# Substitutions in a minibinder against carbon monoxide dehydrogenase subunit G

The target was carbon monoxide dehydrogenase subunit G.

Target sequence: MELNGEQLIAAPIPDVWKGLNDIDVLAKSIPGCEEISRVSPEEIHAKVMFKIGPVRARFSGKLFLSDVIPDQSCSMAFEGSGGAAGFAKGRSRVELKPAEGGTLVSYTTEASIGGKLGQIGGRLISASAKKIADDFFQRFAKELGGEVVPLESDPQE

Starting binder sequence: SHYNFYNLGYNPKEMRELVKDVLKILSKRGYSEEEAEKELEERLKKVKTFEEFLDVLYEFVFKYQ

Backbone model:
């Protein structure tokens, strides 16, 4: 599974970066977040209730930060288990760039999805992940006192 | 195309591809693609958001295991 995207956040880069490193902001931004804690500067643990169609699955996950350049970029390795529902493991990279009206947040993600969720089909799971990512950034921007500015429009006739 | 996805807040071309993916999954499980498409079309006419669209697709994938 691959998931890439960009979001324009109406806030300055230092505020966006600070928010991405603020456990309270993350707790309020992650849809379905039940628990989240920073166990070290590079390691975050979370429990998140994901709704995937008619199924609700509680995932316990770990996030490992690396290659951190403050106010600019970082890499993340993540792994999570939802018991019978399945597991996910992957890597992500986030970059912040100045843009008109705020901060452009770009992310690239690659993940392996296994168990029952891995049998659904990669494109459908990716669409769900895209929806979750969009919801995160909408909530995240709100926590910073700003909003997400729409960047893309590609309607088909 | 029978599907009008322009008001759901997601890329209509990608949404049509997702429908094709679900129909292909159901076909591999032995269901008539024509019958499944008809049922799916009836359900998708009623969705108002992208989240509802995904809910319908997952319902079909899980219903016909």
């Amino acid at each position: 599974m691959e998931l890439n995207g960009e979001q324009l956040i109406a806030a300055p880069i230092p505020d966006v970066w600070k928010g991405l490193n603020d456990i309270d902001v993350l707790a309020k931004s992650i849809p379905g977040c039940e628990e989240i804690s920073r166990v070290s500067p590079e390691e975050i643990h979370a429990k998140v209730m994901f709704k995937i169609g008619p199924v609700r699955a509680r995932f316990s996950g770990k996030l490992f930060l690396s290659d951190v350049i403050p106010d600019q970029s970082c890499s993340m390795a993540f792994e999570g288990s939802g018991g019978a529902a399945g597991f996910a493991k992957g890597r992500s990279r986030v970059e912040l760039k100045p843009a008109e009206g705020g901060t452009l947040v770009s992310y690239t993600t690659e993940a392996s999805i296994g168990g029952k969720l891995g049998q659904i089909g990669g494109r459908l799971i990716s669409a769900s992940a895209k929806k979750i990512a969009d919801d995160f950034f909408q909530r995240f921007a709100k926590e910073l006192g700003g909003e997400v500015v729409p960047l893309e429009s590609d309607p088909q006739e | 195309s029978h599907y009008n996805f322009y008001n759901l807040g997601y890329n209509p071309k990608e949404m049509r591809e997702l429908v094709k993916d679900v129909l292909k999954i159901l076909s591999k499980r032995g269901y008539s693609e024509e019958e499944a498409e008809k049922e799916l079309e009836e359900r998708l006419k009623k969705v108002k958001t992208f989240e509802e669209f995904l809910d319908v697709l997952y319902e079909f994938v899980f219903k016909y295991q």

All structures and outcomes described here are computed predictions that have not been checked by experiment.

## E17L

Binder E17, on helix 1, lay against target R123 and formed a salt bridge with it. Predicted affinity following E17L was maintained relative to the starting design, which remained the baseline. Leucine still touched R123, suggesting that this particular charge pair was dispensable.

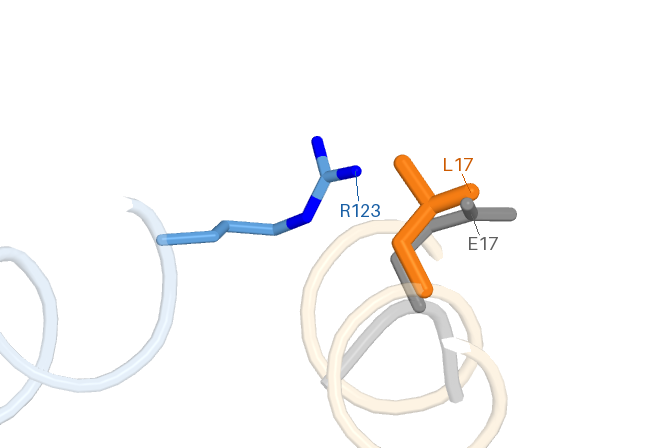
E17L beside target R123, with the old side chain in gray, the new one in orange and the target in blue. Each close-up shows one of several predicted models, with close polar atoms joined by dashes; the text follows the consensus of the predictions, so the two can differ.

## D21Q/Y58M

Binder D21, on helix 1, also formed a salt bridge with target R123. Y58, on binder helix 3, sat among target I52, G53, I120, L124 and S128, hydrogen bonding to S128 and the L124 backbone. The thing to know about D21Q/Y58M is that it weakened the predicted interaction. The binder could not be placed reliably, so no contacts showed which substitution was responsible.

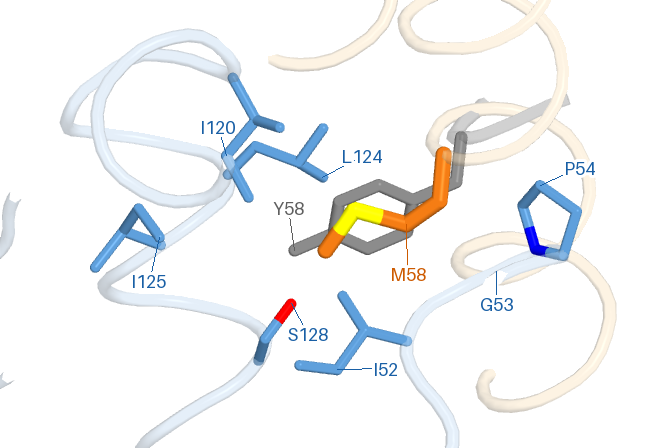
Y58M among target I52, G53, I120, L124 and S128.

## F50D

F50, on binder helix 3, only grazed target A127 and K131. When introduced into this binder, F50D impaired modelled binding. Aspartate formed a salt bridge with K131, but the binder shifted, gaining contacts elsewhere while its L18 left target A127. The new charge pair apparently did not make up for the lost ring and altered fit.

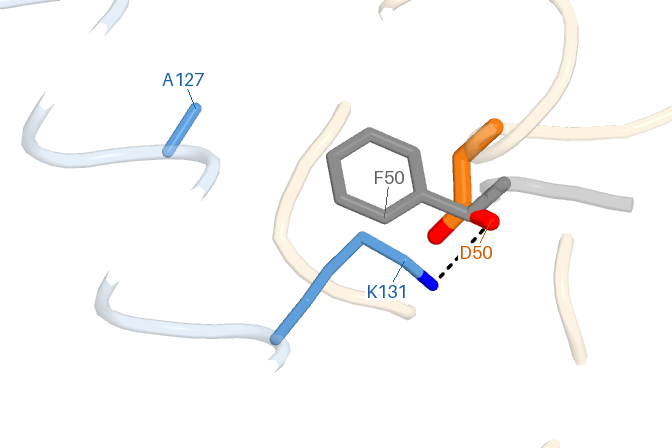
F50D beside target A127 and K131.

## Y6F

Y6, in a binder loop, rested against E157, the target's last residue. The computed interaction between the target and the Y6F variant was essentially unaffected. Phenylalanine, which lacks the tyrosine hydroxyl, made no lasting target contact, so the original contact probably contributed little.

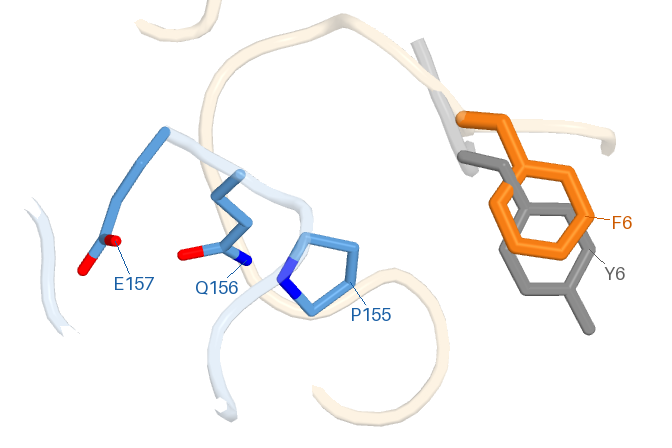
Y6F near target P155, Q156 and E157.

## Y6N

Y6N replaced the same tyrosine next to target E157 with a small amide. Expected affinity stayed near the baseline. Asparagine found no steady partner, although binder Y58 picked up target P54. The ring at position 6 seemed as dispensable as its hydroxyl.

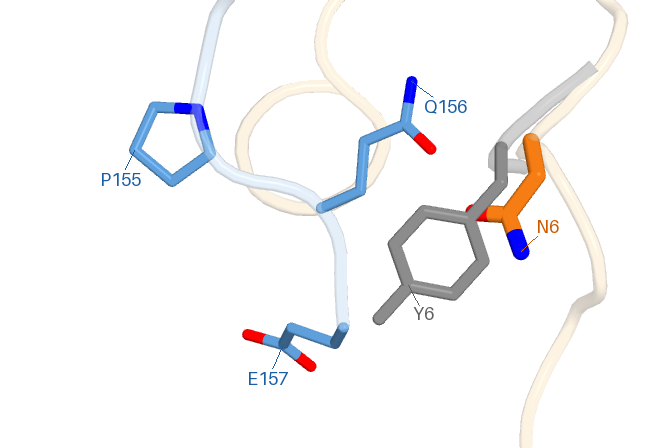
Y6N near target P155, Q156 and E157.

## L18I

L18, on binder helix 1, touched R123, L124 and A127 on a target helix. L18I greatly strengthened the predicted interaction and became the new baseline.

Isoleucine kept R123 and L124 but gave up A127, which binder Y10 and F50 now engaged. Binder E14 also took over from E17 in a salt bridge with target R123. Isoleucine branches closer to the backbone than leucine, and that change of shape may have let the surrounding residues seat better.

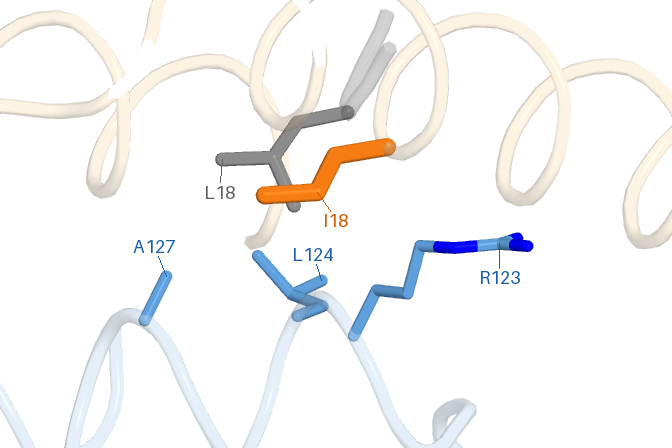
L18I against target R123, L124 and A127.

## Y10V/K13Y

Binder loop residue Y10 lay against target A127 and K130, while K13, on helix 1, had no regular partner. Introducing Y10V/K13Y impaired predicted binding. Neither new residue held a target contact, and binder E14 and L54 lost their links to target R123 and K131, respectively, although binder E17 regained its salt bridge. Valine may have been too short to replace the ring, but its effect was not isolated.

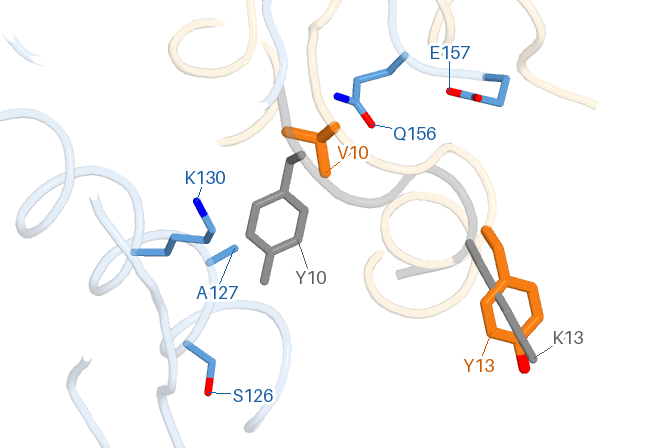
Y10V/K13Y with target A127, K130 and E157.

## L54M/Y58F

On binder helix 3, L54 touched target A127 and K131, while Y58 occupied the patch around target I52, I120 and L124 and hydrogen bonded to S128. The modelled interaction with the L54M/Y58F variant suffered badly.

Methionine contacted target L124, A127 and S128 but not K131, and binder Y10 lost A127. Phenylalanine kept the tyrosine's neighbours without the hydrogen bond. Disturbed packing around binder position 54 was a plausible cause, though the substitutions were not separated.

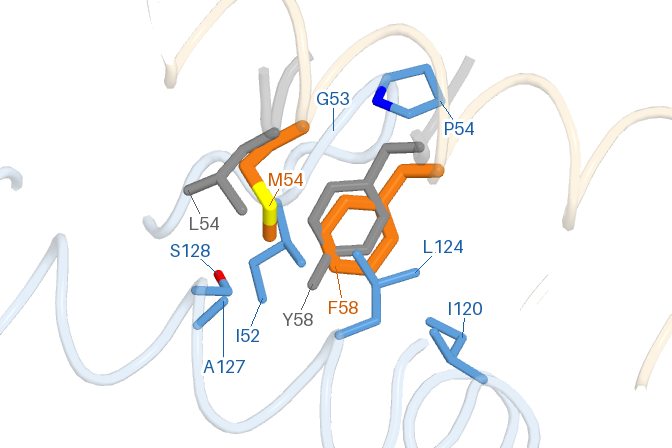
L54M/Y58F among target I52, I120, L124, A127 and S128.

## P12F

Binder P12, on helix 1, had no persistent target contact in the baseline. Predicted affinity following P12F was about the same. Phenylalanine made no lasting contact either, so the extra hydrophobic surface presumably went unused.

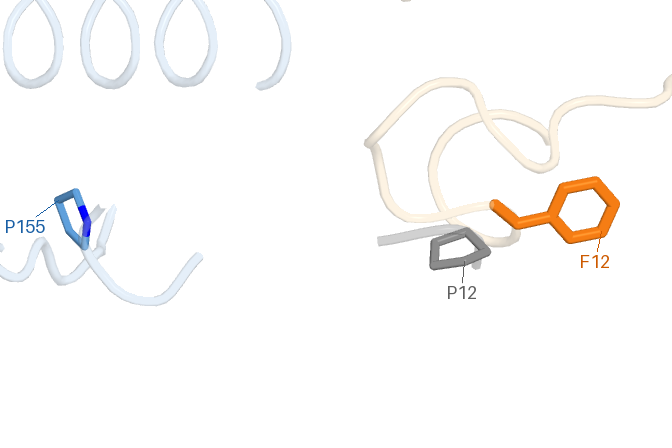
P12F near target P155.

## E14I

Binder E14, on helix 1, formed a salt bridge with target R123. E14I left the computed interaction much as it was. Isoleucine only brushed R123, so this salt bridge also looked optional, perhaps because binder D21 still paired with the arginine.

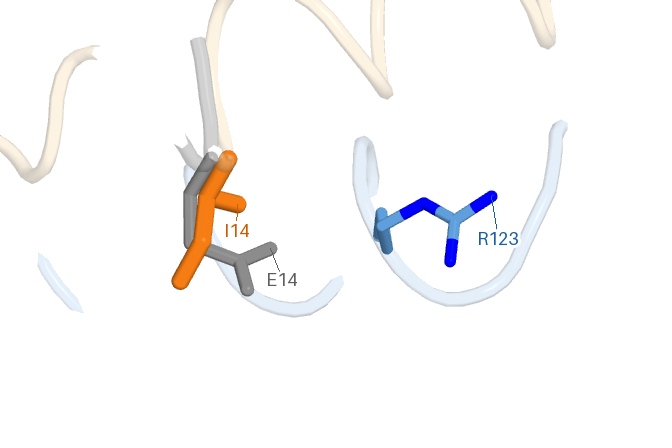
E14I beside target R123.

## L54I/F62K

Binder L54 contacted target A127 and K131, and F62, farther along helix 3, covered target I52, P54, V55 and I120. When introduced together, L54I/F62K severely impaired predicted binding. Isoleucine retained only A127, and lysine made no steady contact. Uncovering a nonpolar patch was a likely cost, though either substitution could have contributed.

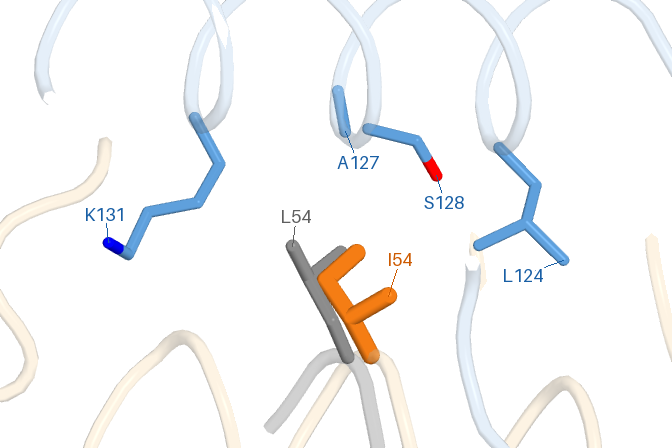
L54I near target L124, A127, S128 and K131.

## K13R/Y58I

Binder K13 had no steady partner, whereas Y58 spanned target I52, G53, I120 and L124 and hydrogen bonded to S128. The predicted interaction with the K13R/Y58I variant benefited, and both substitutions joined L18I in the baseline.

Arginine reached target E157, making a salt bridge and a backbone hydrogen bond. Isoleucine traded target S128 for P54 and kept the other neighbours, while binder V61 gained target I120 and binder F62 gained target K116. A compact hydrophobic residue may have let helix 3 settle more snugly, but this variant alone could not divide the credit.

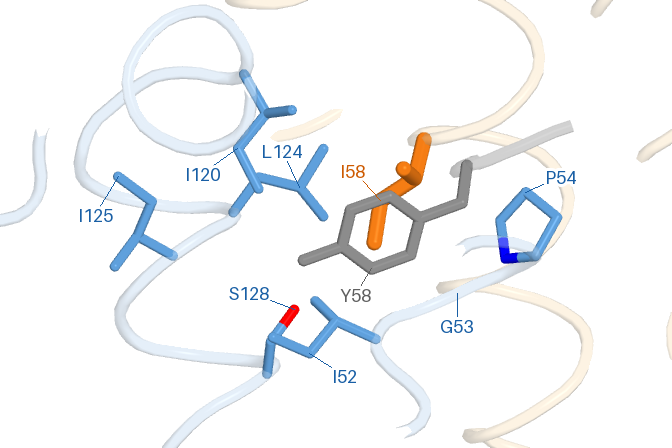
Y58I among target I52, G53, P54, I120 and L124.

## D21N/R29E

On binder helix 1, D21 paired with target R123, and R29 just skimmed target Q119. Predicted affinity following D21N/R29E fell far below the baseline, and no dependable bound arrangement emerged. Asparagine resembles aspartate in size but cannot form its salt bridge, which may have mattered, as may the charge reversal at position 29.

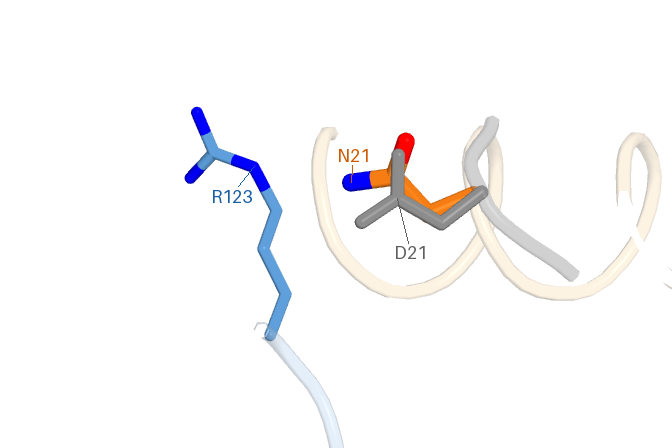
D21N beside target R123.

## E17F/I58E

Binder E17 leaned on target R123, and binder I58 nestled among target I52, G53, P54, I120 and L124. E17F/I58E weakened the modelled interaction. Phenylalanine kept the R123 contact. Glutamate hydrogen bonded to target S128 and the G53 backbone but lost P54 and I120. Those bonds probably did not repay the cost of placing a charge in a greasy site, although E17F was not tested alone.

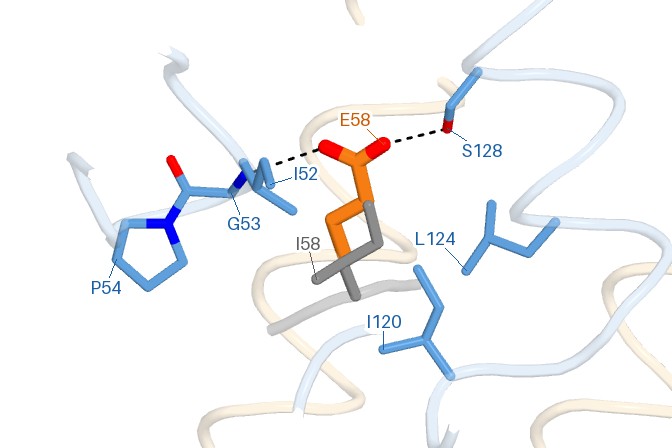
I58E among target I52, G53, L124 and S128.

## F62Q

Binder F62 now lay against target V55, K116 and I120. When introduced on its own, F62Q impaired predicted binding. Glutamine made only glancing contact with target P54 and V55, suggesting that a polar amide could not replace the broad nonpolar face of the ring.

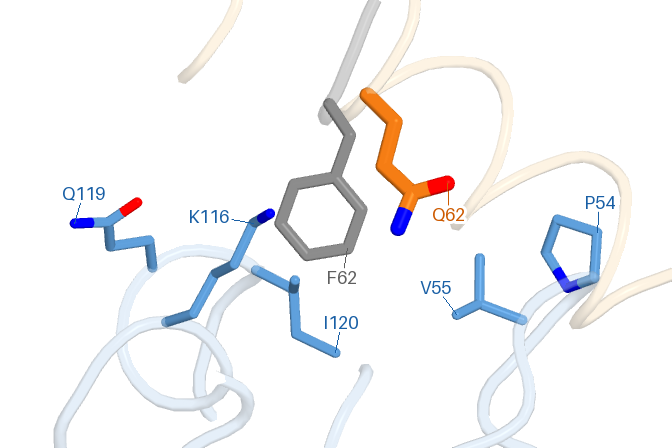
F62Q near target P54, V55, K116 and I120.

## D21Y/L54I

Binder D21 held its salt bridge with target R123, and binder L54 met target A127 and K131. The computed interaction with the D21Y/L54I variant suffered heavily. The complex was too uncertain to interpret, and the two effects could not be separated. Still, each position had featured in earlier losses, consistent with a preference for the original residues.

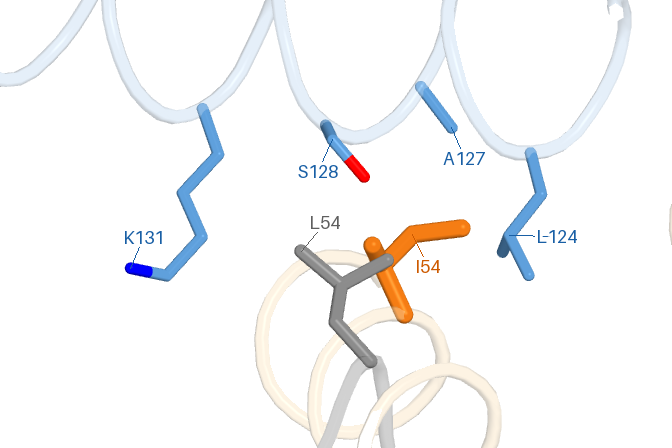
L54I with target L124, A127, S128 and K131.

## D55T/F62E

On binder helix 3, D55 formed a salt bridge with target K51 and touched G53, while F62 covered target V55, K116 and I120. Expected affinity following D55T/F62E dropped sharply. Threonine kept only G53, glutamate kept only V55, and binder I58 lost target G53. The missing charge pair and the reduced hydrophobic cover may both have contributed.

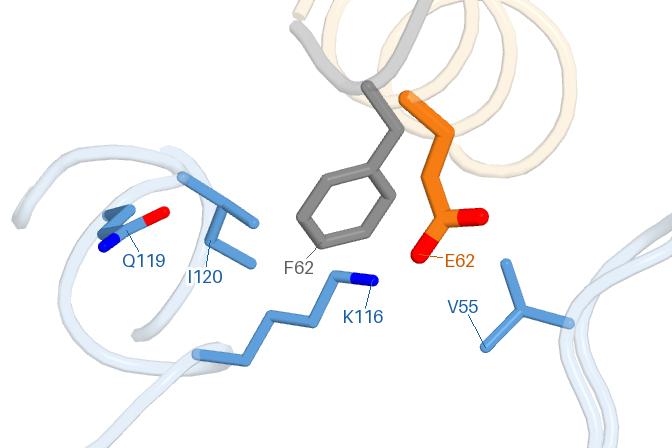
F62E near target V55, K116 and I120.

## R13K

R13K restored the binder's original lysine in place of the arginine that engaged target E157. The thing to know about R13K is that it left the predicted interaction about the same, so the baseline kept R13. Lysine held no steady target contact, while binder F62 picked up target L117. The E157 contacts therefore seemed to add little, pointing to Y58I as the source of the earlier gain.

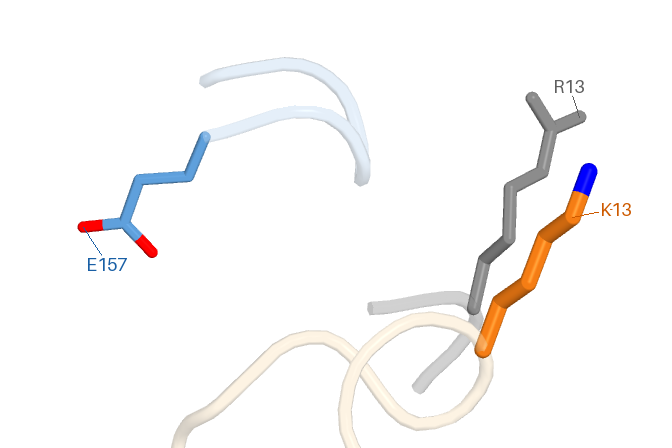
R13K near target E157.

## F62K

F62K, this time alone, replaced the binder ring that contacted target V55, K116 and I120. It severely impaired modelled binding, leaving no trustworthy placement of the binder. As with glutamine and glutamate, the likely explanation was a polar side chain facing a largely hydrophobic surface.

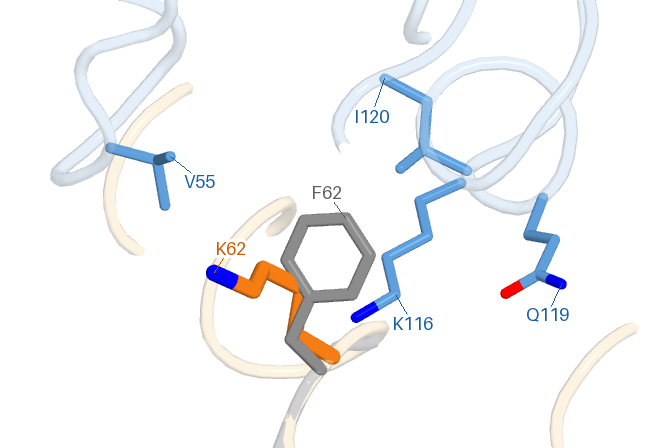
F62K near target V55, K116 and I120.

## The resulting design: K13R/L18I/Y58I

The best design overall carried K13R/L18I/Y58I. It was predicted to bind far better than the starting design, with a confidently modelled interface.

Final binder sequence: SHYNFYNLGYNPREMREIVKDVLKILSKRGYSEEEAEKELEERLKKVKTFEEFLDVLIEFVFKYQ

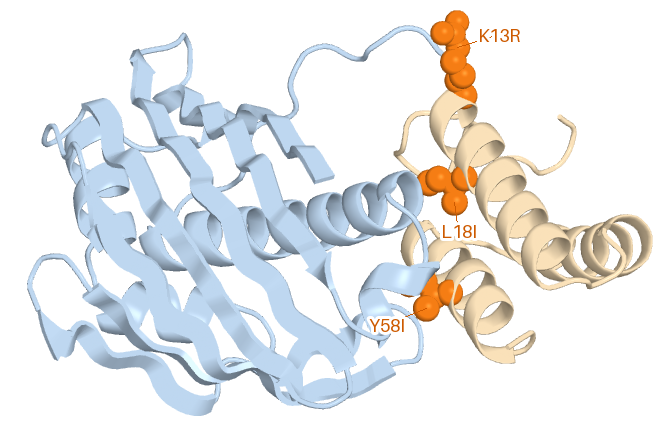
The whole final complex, with the target in pale blue, the binder in pale orange and the K13R/L18I/Y58I side chains as orange spheres.

## What this target wanted from a binder

The predictions favored well-fitted hydrophobic side chains against target I120, L124 and A127 and the neighbouring stretch from I52 to V55. On the binder, that meant isoleucine at 18 and 58 and phenylalanine at 62. They also supported keeping binder D21 opposite target R123, L54 against target A127 and K131, Y10 near target K130, and D55 opposite target K51, although those positions were only changed in double substitutions.

Binder positions 6, 12, 13, 14 and 17 tolerated the single substitutions tried. The changes to avoid were polar or charged residues at 62, aspartate at 50 and probably a charge at 58. Extra salt bridges and hydrogen bonds were a poor guide to predicted binding, whose gains followed changes in the shape of hydrophobic side chains already at the interface.